# A nanobody against a Marchantia SKP1 protein

The target is a SKP1 component POZ domain-containing protein from Marchantia polymorpha.

Target sequence: MDTEYTLKSGDGKMFEVGMEVVSHCQLLQFVIEDTCSSLIPTPMVNGETLRDFIKLAKAMDSHPEICKEYLLNVDLPILVQLIAAADYLICTKFLELAVKVANDRVSEESCLDMLNKHLSPSRSGHYANILVEMRSMKV

Starting nanobody, numbered sequentially like the target: QVQLQESGGGLVQAGGSLRLSCKASGIISGIGSTTWYRQAPGKERELVALILGKDYTATVDSVKGRFTISRDNVQNTVYLEMNNLKPEDTAVYYCNADDVDSVKTYWGQGTQVTVSS

Co-folded model of the target and the binder:
């Protein structure tokens, strides 16, 4: 039996997902375990961002190169929204990829500013430290 | 309800071209993010190409440079242009798409592509 869950975006759009998406997102796993509900509100993620996140999450295991290429080419505001969504949903694998792409696309100052504006203080600090280490290794 | 119909498949010689269509019918606000998959006999369904958001497209490495995905928002149709076809491209091709306002995704019935050597 395929169990499907319904994600509700902040603007009320509804998307049906299975474990291939849920398995990437610790927040969704916690909500499912805690409530036993098949409807999961995600009020911090709008419908456009959630739609694209879901498609990318489905591709992440088999074709991570598609996810990376999308993140490299998408408009910067959209990249920021996806980083914020991955942070909110606690999707560590996606989040690490998206932050590394942001580091490659923008100056260190801009990347740190973006992280500080859109991530929790503990997550912003964590990824800022990773980015500093990655940049020092490029020498 | 919304239905997706694939068309444009058929038999073609190696090196040939086909253009697949995925057309949405029924009450639809607009065809949204769309993925083409294919499934060869005895194999798992695999991703071929996708279009996300307004105009971002990508194809998997095995078809890069040969296949192109595009969308016509007036016709509510997504296309997969397949060039320089090879026998290993033989499969049933499926589209999976959403409506920009819909609550779920939709699958088509599939269209057979057969590439002879």
């Amino acid at each position: 039996m395929d169990t499907e869950y319904t994600l509700k975006s902040g603007d009320g759009k509804m998307f049906e997902v299975g474990m291939e998406v849920v398995s990437h997102c610790q927040l969704l796993q916690f909500v499912i375990e805690d409530t036993c509900s098949s409807l999961i509100p995600t009020p911090m993620v709008n419908g456009e961002t959630l739609r694209d996140f879901i498609k990318l999450a489905k591709a992440m295991d088999s074709h991570p190169e598609i996810c990376k290429e999308y993140l490299l080419n998408v408009d910067l505001p959209i990249l920021v929204q996806l980083i914020a969504a991955a942070d909110y949903l606690i999707c560590t694998k996606f989040l690490e990829l998206a932050v590394k792409v942001a580091n490659d696309r923008v100056s260190e100052e801009s990347c740190l500013d973006m992280l500080n504006k859109h991530l929790s203080p503990s997550r912003s600090g964590h990824y800022a430290n990773i980015l500093v280490e990655m940049r020092s290794m490029k020498v | 309800q919304v239905q997706l119909q694939e068309s444009g498949g058929g038999l073609v010689q190696a090196g040939g071209s086909l253009r697949l269509s995925c057309k949405a019918s029924g009450i639809i606000s607009g065809i949204g993010s769309t993925t083409w998959y294919r499934q060869a006999p005895g194999k798992e369904r695999e991703l071929v190409a996708l279009i996300l958001g307004k105009d971002y497209t990508a194809t998997v490495d095995s078809v890069k440079g040969r296949f192109t995905i595009s969308r016509d928002n007036v016709q509510n149709t997504v296309y997969l242009e397949m060039n320089n076809l090879k026998p290993e491209d033989t499969a049933v091709y499926y589209c999976n798409a959403d409506d920009v306002d819909s609550v779920k995704t939709y699958w088509g019935q599939g269209t057979q592509v057969t590439v002879s050597s």

All structures and changes in binding described here are predicted, and none is measured.

## D98L

Problem: What happens when the binder's CDR3 trades an acid for a leucine in D98L?

Solution: The modelled interaction gets weaker. Neither the start nor the mutant has a reliable placement on the target, so contacts cannot explain why. The start remains the current lead.

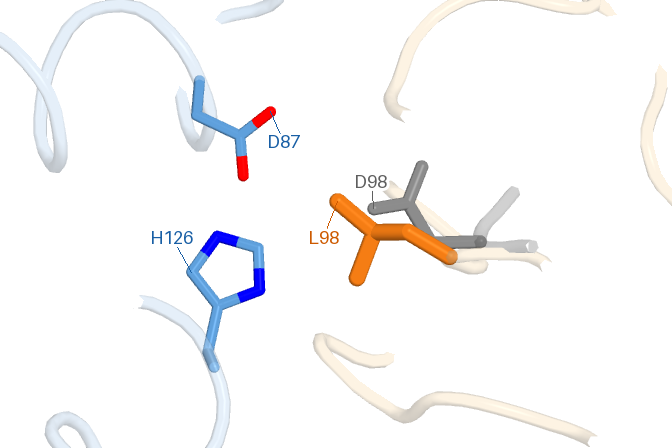
D98L in superimposed models near target D87 and H126, with the old side chain gray, the new one orange and target residues blue. Only one of the repeated predictions is pictured each time, with dashes for its possible hydrogen bonds; the text counts only contacts that most of the models share.

## T105E

Problem: How does the binder fare with T105E, which adds an acid to CDR3?

Solution: The predicted effect is strongly positive. The previously uncertain complex takes on a defined arrangement, with E105 forming salt bridges to target K55 and K58. Glutamate probably supplies the charge and reach that threonine lacks for these helical lysines. This mutant becomes the current lead.

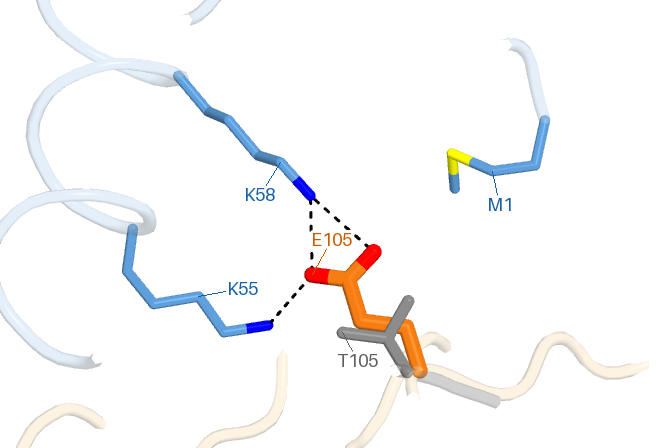
T105E with target M1, K55 and K58.

## V103D

Problem: What does another CDR3 acid, V103D, do?

Solution: It is disfavored by the calculation. Binder V103 rests against target M14 and F15, on a strand. Aspartate instead meets target K13 and hydrogen bonds to the M14 backbone, while binder D99 and V100 lose their backbone hydrogen bonds to target R51. The new polar contact apparently cannot repay these losses, and V103 stays.

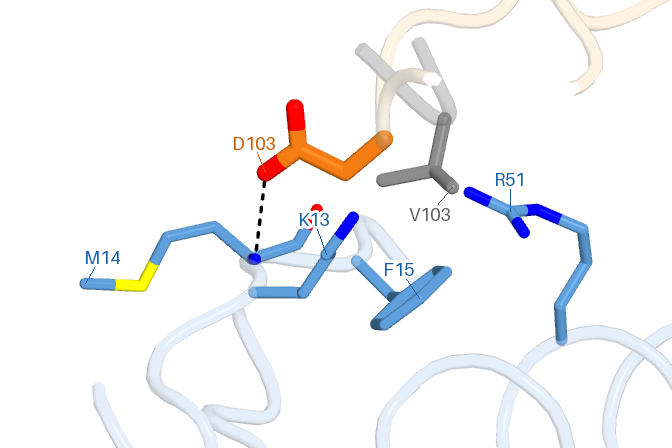
V103D with target K13, M14, F15 and R51.

## L52I

Problem: Does moving a side-chain branch, with L52I in CDR2, matter?

Solution: Predicted binding is essentially unchanged. Both side chains touch target L56 and Y70, with isoleucine exchanging target K55 for D52. Binder D61 also loses contact with target E65. Either shape seems to suit this largely nonpolar spot, and the current lead keeps L52.

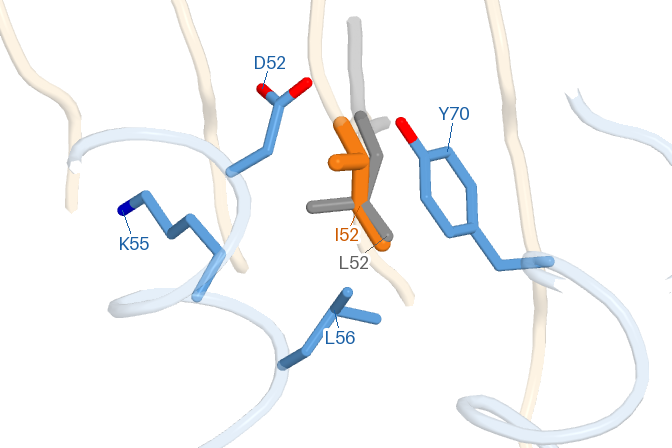
L52I with target D52, K55, L56 and Y70.

## S33R and L50F

Problem: What follows from combining S33R in CDR1 with L50F in CDR2?

Solution: The mutant comes out far behind in the prediction and cannot be placed reliably. In the current lead, binder S33 lies against target K55, and binder L50 against target I66. Arginine may be repelled by the lysine, or phenylalanine may be too bulky, but the pair cannot separate these possibilities. Neither is kept.

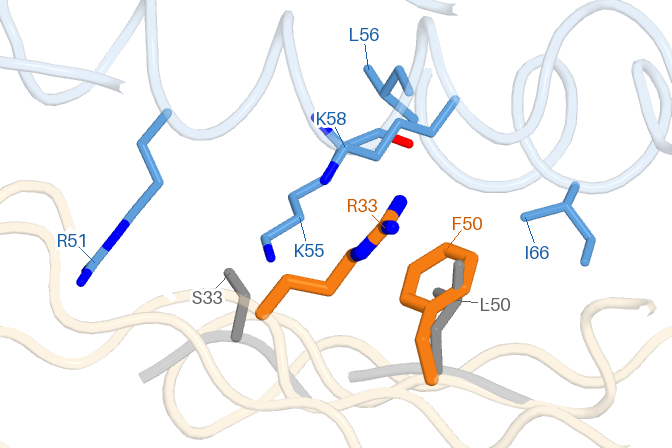
S33R and L50F in superimposed models, with target R51, K55, L56, K58 and I66.

## L50V

Problem: How does the smaller CDR2 side chain of L50V compare?

Solution: The modelled interaction gets much weaker. Valine only grazes target I66, which leucine meets fully, suggesting that reach matters here. Elsewhere, binder Y56 gains a hydrogen bond to target E69, and binder D61 leaves target E65. L50 stays.

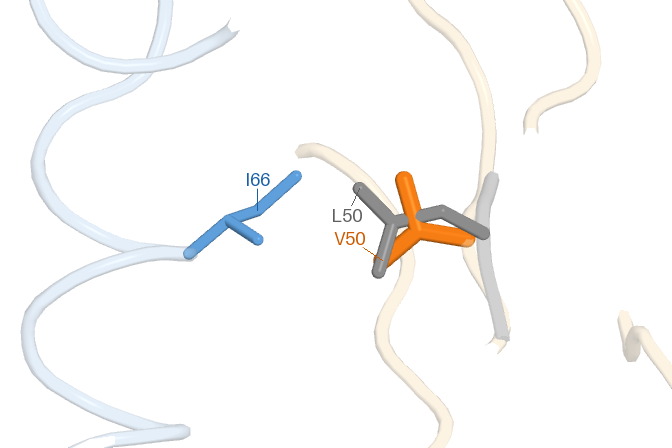
L50V with target I66.

## S102N

Problem: What is the effect of S102N, an exchange of polar residues in CDR3?

Solution: The calculation has no real preference. Neither residue holds a lasting contact with the target. Binder Y56 loses a hydrogen bond to the target Y70 backbone, and binder D61 loses contact with target E65, at no evident net cost. The current lead stands.

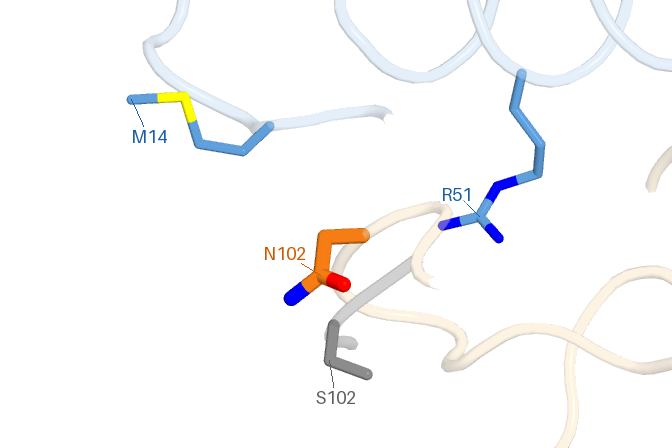
S102N with target M14 and R51.

## D98S and V100Y

Problem: How does CDR3 respond to D98S together with V100Y?

Solution: The pair is predicted to weaken binding greatly, and the arrangement of the complex becomes uncertain. In the current lead, binder D98 forms a salt bridge with target R51, and the V100 backbone hydrogen bonds to the same arginine. Serine cannot supply the charge, a plausible cause, though the tyrosine could also contribute. The mutant is dropped.

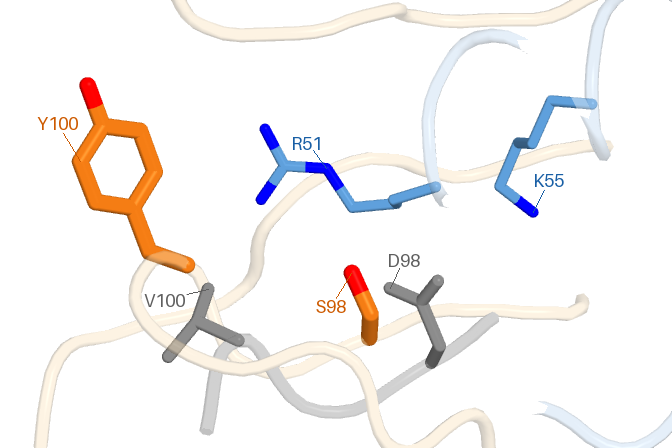
D98S and V100Y with target R51 and K55.

## S33N and V100Y

Problem: What if V100Y is paired with S33N in CDR1?

Solution: This mutant comes out far ahead in the prediction. Where binder S33 meets only target K55, N33 lies against R51 and K55 and hydrogen bonds to D52. A neutral amide seems well suited to this mixture of charges. Binder Y100 merely brushes target R51, and the backbone hydrogen bonds from positions 99 and 100 disappear.

Farther away, binder L47 shifts from target H63 to I66. Binder Y56 gains contact with target V74 and trades its hydrogen bond to the Y70 backbone for one to D75.

The contacts point toward N33, but neither replacement is tested alone, so both share the credit and both enter the current lead. Since tyrosine is tolerated here, D98S looks the likelier problem in the previous mutant.

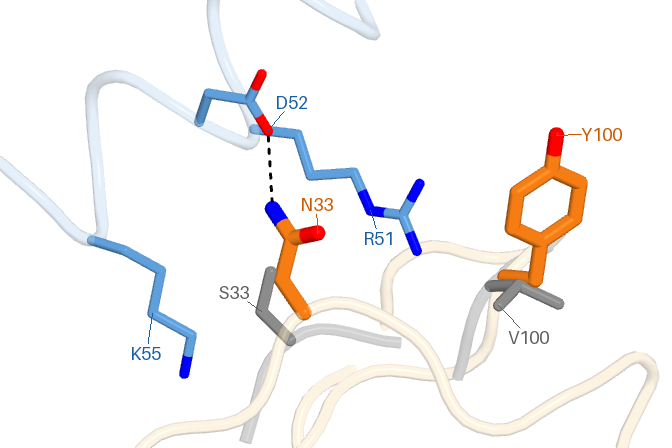
S33N and V100Y with target R51, D52 and K55.

## Y56M and D98S

Problem: What comes of Y56M in CDR2 combined with D98S in CDR3?

Solution: The predicted effect is strongly negative, with no dependable placement of the binder. The mutant gives up the D98 salt bridge to target R51, along with a tyrosine that touches target Y70, N73, V74 and I78 and hydrogen bonds to D75. Both mutants containing D98S lose their defined arrangement, which implicates the missing acid without isolating it. Neither replacement is kept.

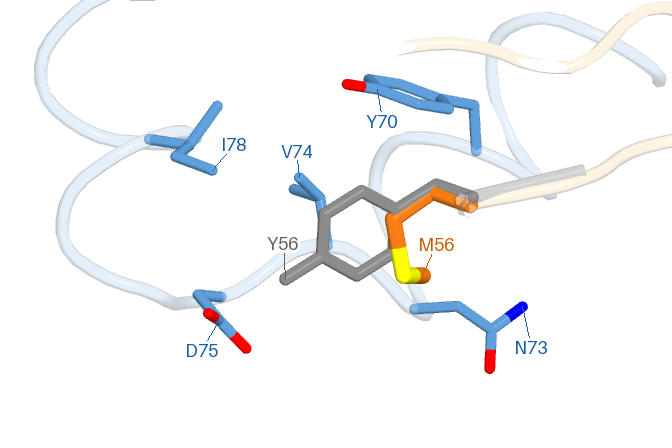
Y56M with target Y70, N73, V74, D75 and I78.

## Y56V

Problem: How does Y56V, on its own in CDR2, change the prediction?

Solution: The modelled interaction gets stronger. Valine keeps the contacts with target Y70, N73 and V74, while giving up I78 and the hydrogen bond to D75. A compact nonpolar group may fit more comfortably, although the contacts alone do not explain the gain. The tyrosine is evidently dispensable, which adds to the suspicion of D98S. V56 joins the current lead.

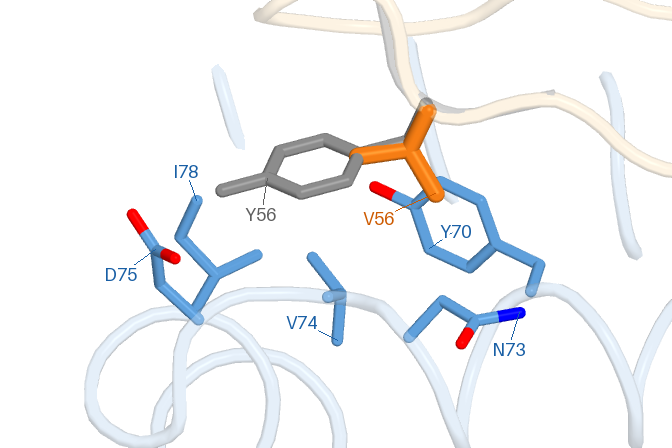
Y56V with target Y70, N73, V74, D75 and I78.

## K54D

Problem: What does reversing a CDR2 charge with K54D do?

Solution: It is predicted to weaken binding. Binder K54 has no persistent partner, but aspartate puts a negative charge near target D75, where repulsion is likely. Binder D101 also loses its backbone hydrogen bond to target K13, while binder V103 gains contact with target M14. K54 stays.

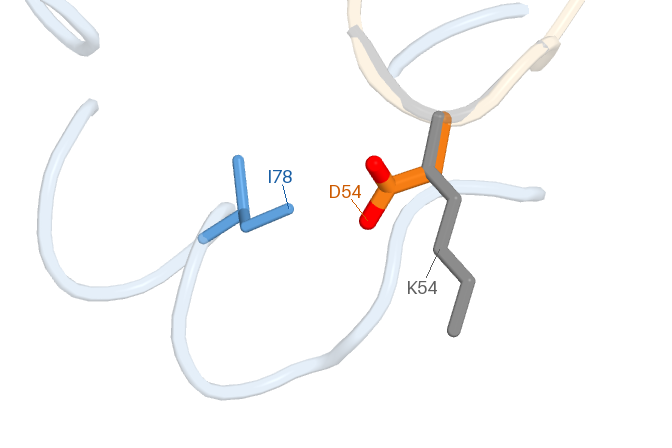
K54D with target I78.

## K104R

Problem: Does the choice of basic residue in CDR3 matter, as in K104R?

Solution: Arginine comes out behind in the prediction. Neither side chain engages the target consistently, so there is no direct explanation. Again binder D101 loses its bond to target K13 as binder V103 meets target M14, which may reflect a shifted loop. K104 is retained.

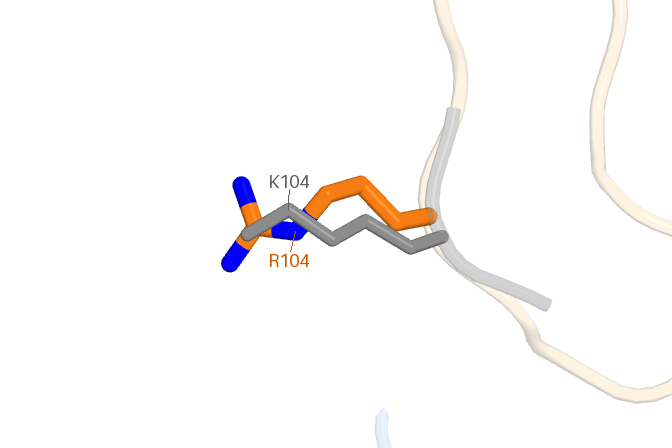
K104R in close-up.

## L52F

Problem: How does an aromatic ring fare in CDR2 with L52F?

Solution: It is heavily disfavored by the calculation. Phenylalanine keeps leucine's contacts with target D52, K55 and Y70 but loses L56, and binder N96 loses its backbone hydrogen bond to target K55. Since isoleucine is tolerated in an earlier mutant, the ring's size or shape is the likely difficulty. L52 stays.

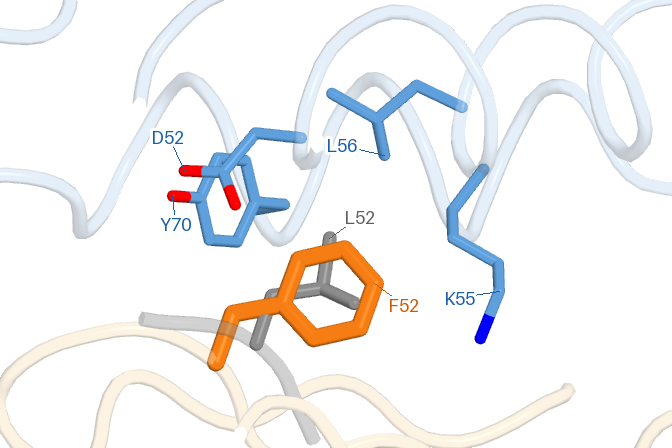
L52F with target D52, K55, L56 and Y70.

## T34V

Problem: What happens when T34V swaps a hydroxyl for a methyl group in CDR1?

Solution: The predicted effect is negative. Neither residue makes steady contact with the target, yet binder N96 loses its backbone hydrogen bond to target K55. Threonine may help position the neighboring loops, and it is kept.

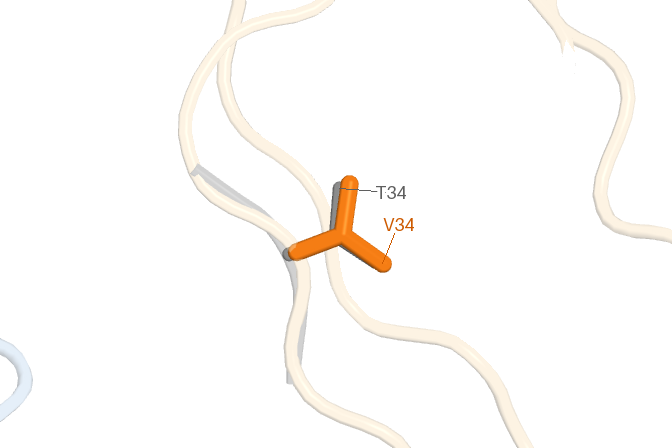
T34V in close-up.

## S102T

Problem: What difference does the extra methyl group of S102T make in CDR3?

Solution: The modelled interaction stays about the same. Binder S102 now just skims target M14, and threonine makes no lasting contact. As with asparagine, this position seems to contribute little. The current lead is unchanged.

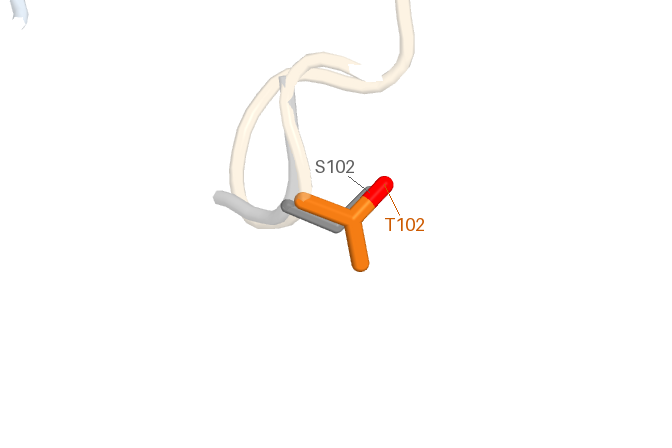
S102T in close-up.

## D99N

Problem: What results from neutralizing a CDR3 acid with D99N?

Solution: The mutant is disfavored by the calculation. Both residues make only glancing contact with target R51, though aspartate may benefit from its charge at a distance. Once more, binder D101 loses its bond to target K13 and binder V103 gains target M14. D99 stays.

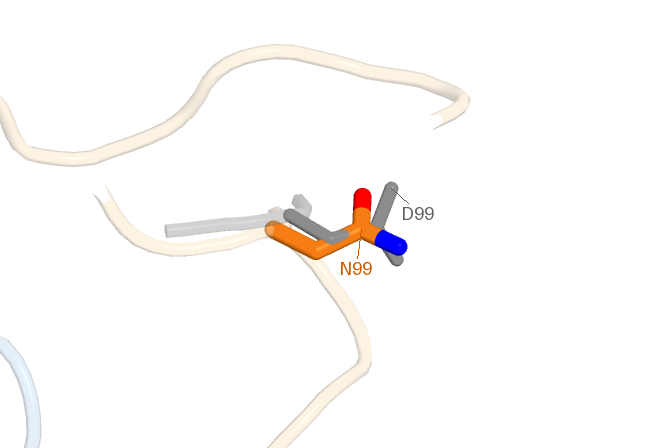
D99N in close-up.

## The resulting design

The best design carries S33N, Y56V, V100Y and T105E. It is predicted to bind far more strongly than the start, with a confidently modelled interface.

Final sequence: QVQLQESGGGLVQAGGSLRLSCKASGIISGIGNTTWYRQAPGKERELVALILGKDVTATVDSVKGRFTISRDNVQNTVYLEMNNLKPEDTAVYYCNADDYDSVKEYWGQGTQVTVSS

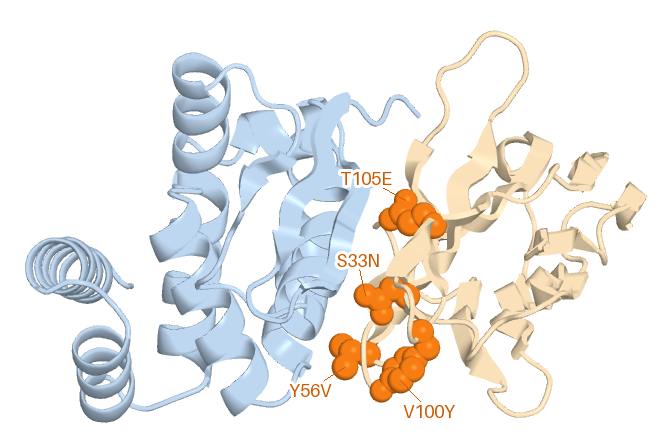
The final complex, with the target pale blue, the binder pale orange and side chains that differ from the start as orange spheres.

## What this target wants

The predictions favor acids facing the target's basic helix. Binder E105 pairs with target K55 and K58, the clearest gain from a single replacement, and binder D98 pairs with target R51. Neutral amides complete this region, with binder N33 hydrogen bonding to target D52 and binder N96 to target K55. N33 is favored in combination with Y100.

Nearby, the calculation prefers aliphatic side chains of matching size: binder L50 against target I66, leucine or isoleucine at binder position 52 against target L56 and Y70, and binder V56 against target Y70, N73 and V74. Binder V103 covers target F15, while the D101 backbone bonds to target K13. The framework contributes too, with L47 and V60 against target I66 and K64 paired with target E69, though these positions are untested.

The predictions argue against shortening binder position 50 to valine, placing phenylalanine at 52, putting aspartate at 54 or 103, and removing the charge at 99 or, probably, 98. They also favor keeping T34 and K104, despite their lack of steady contacts, while position 102 accepts any of the small polar residues tried.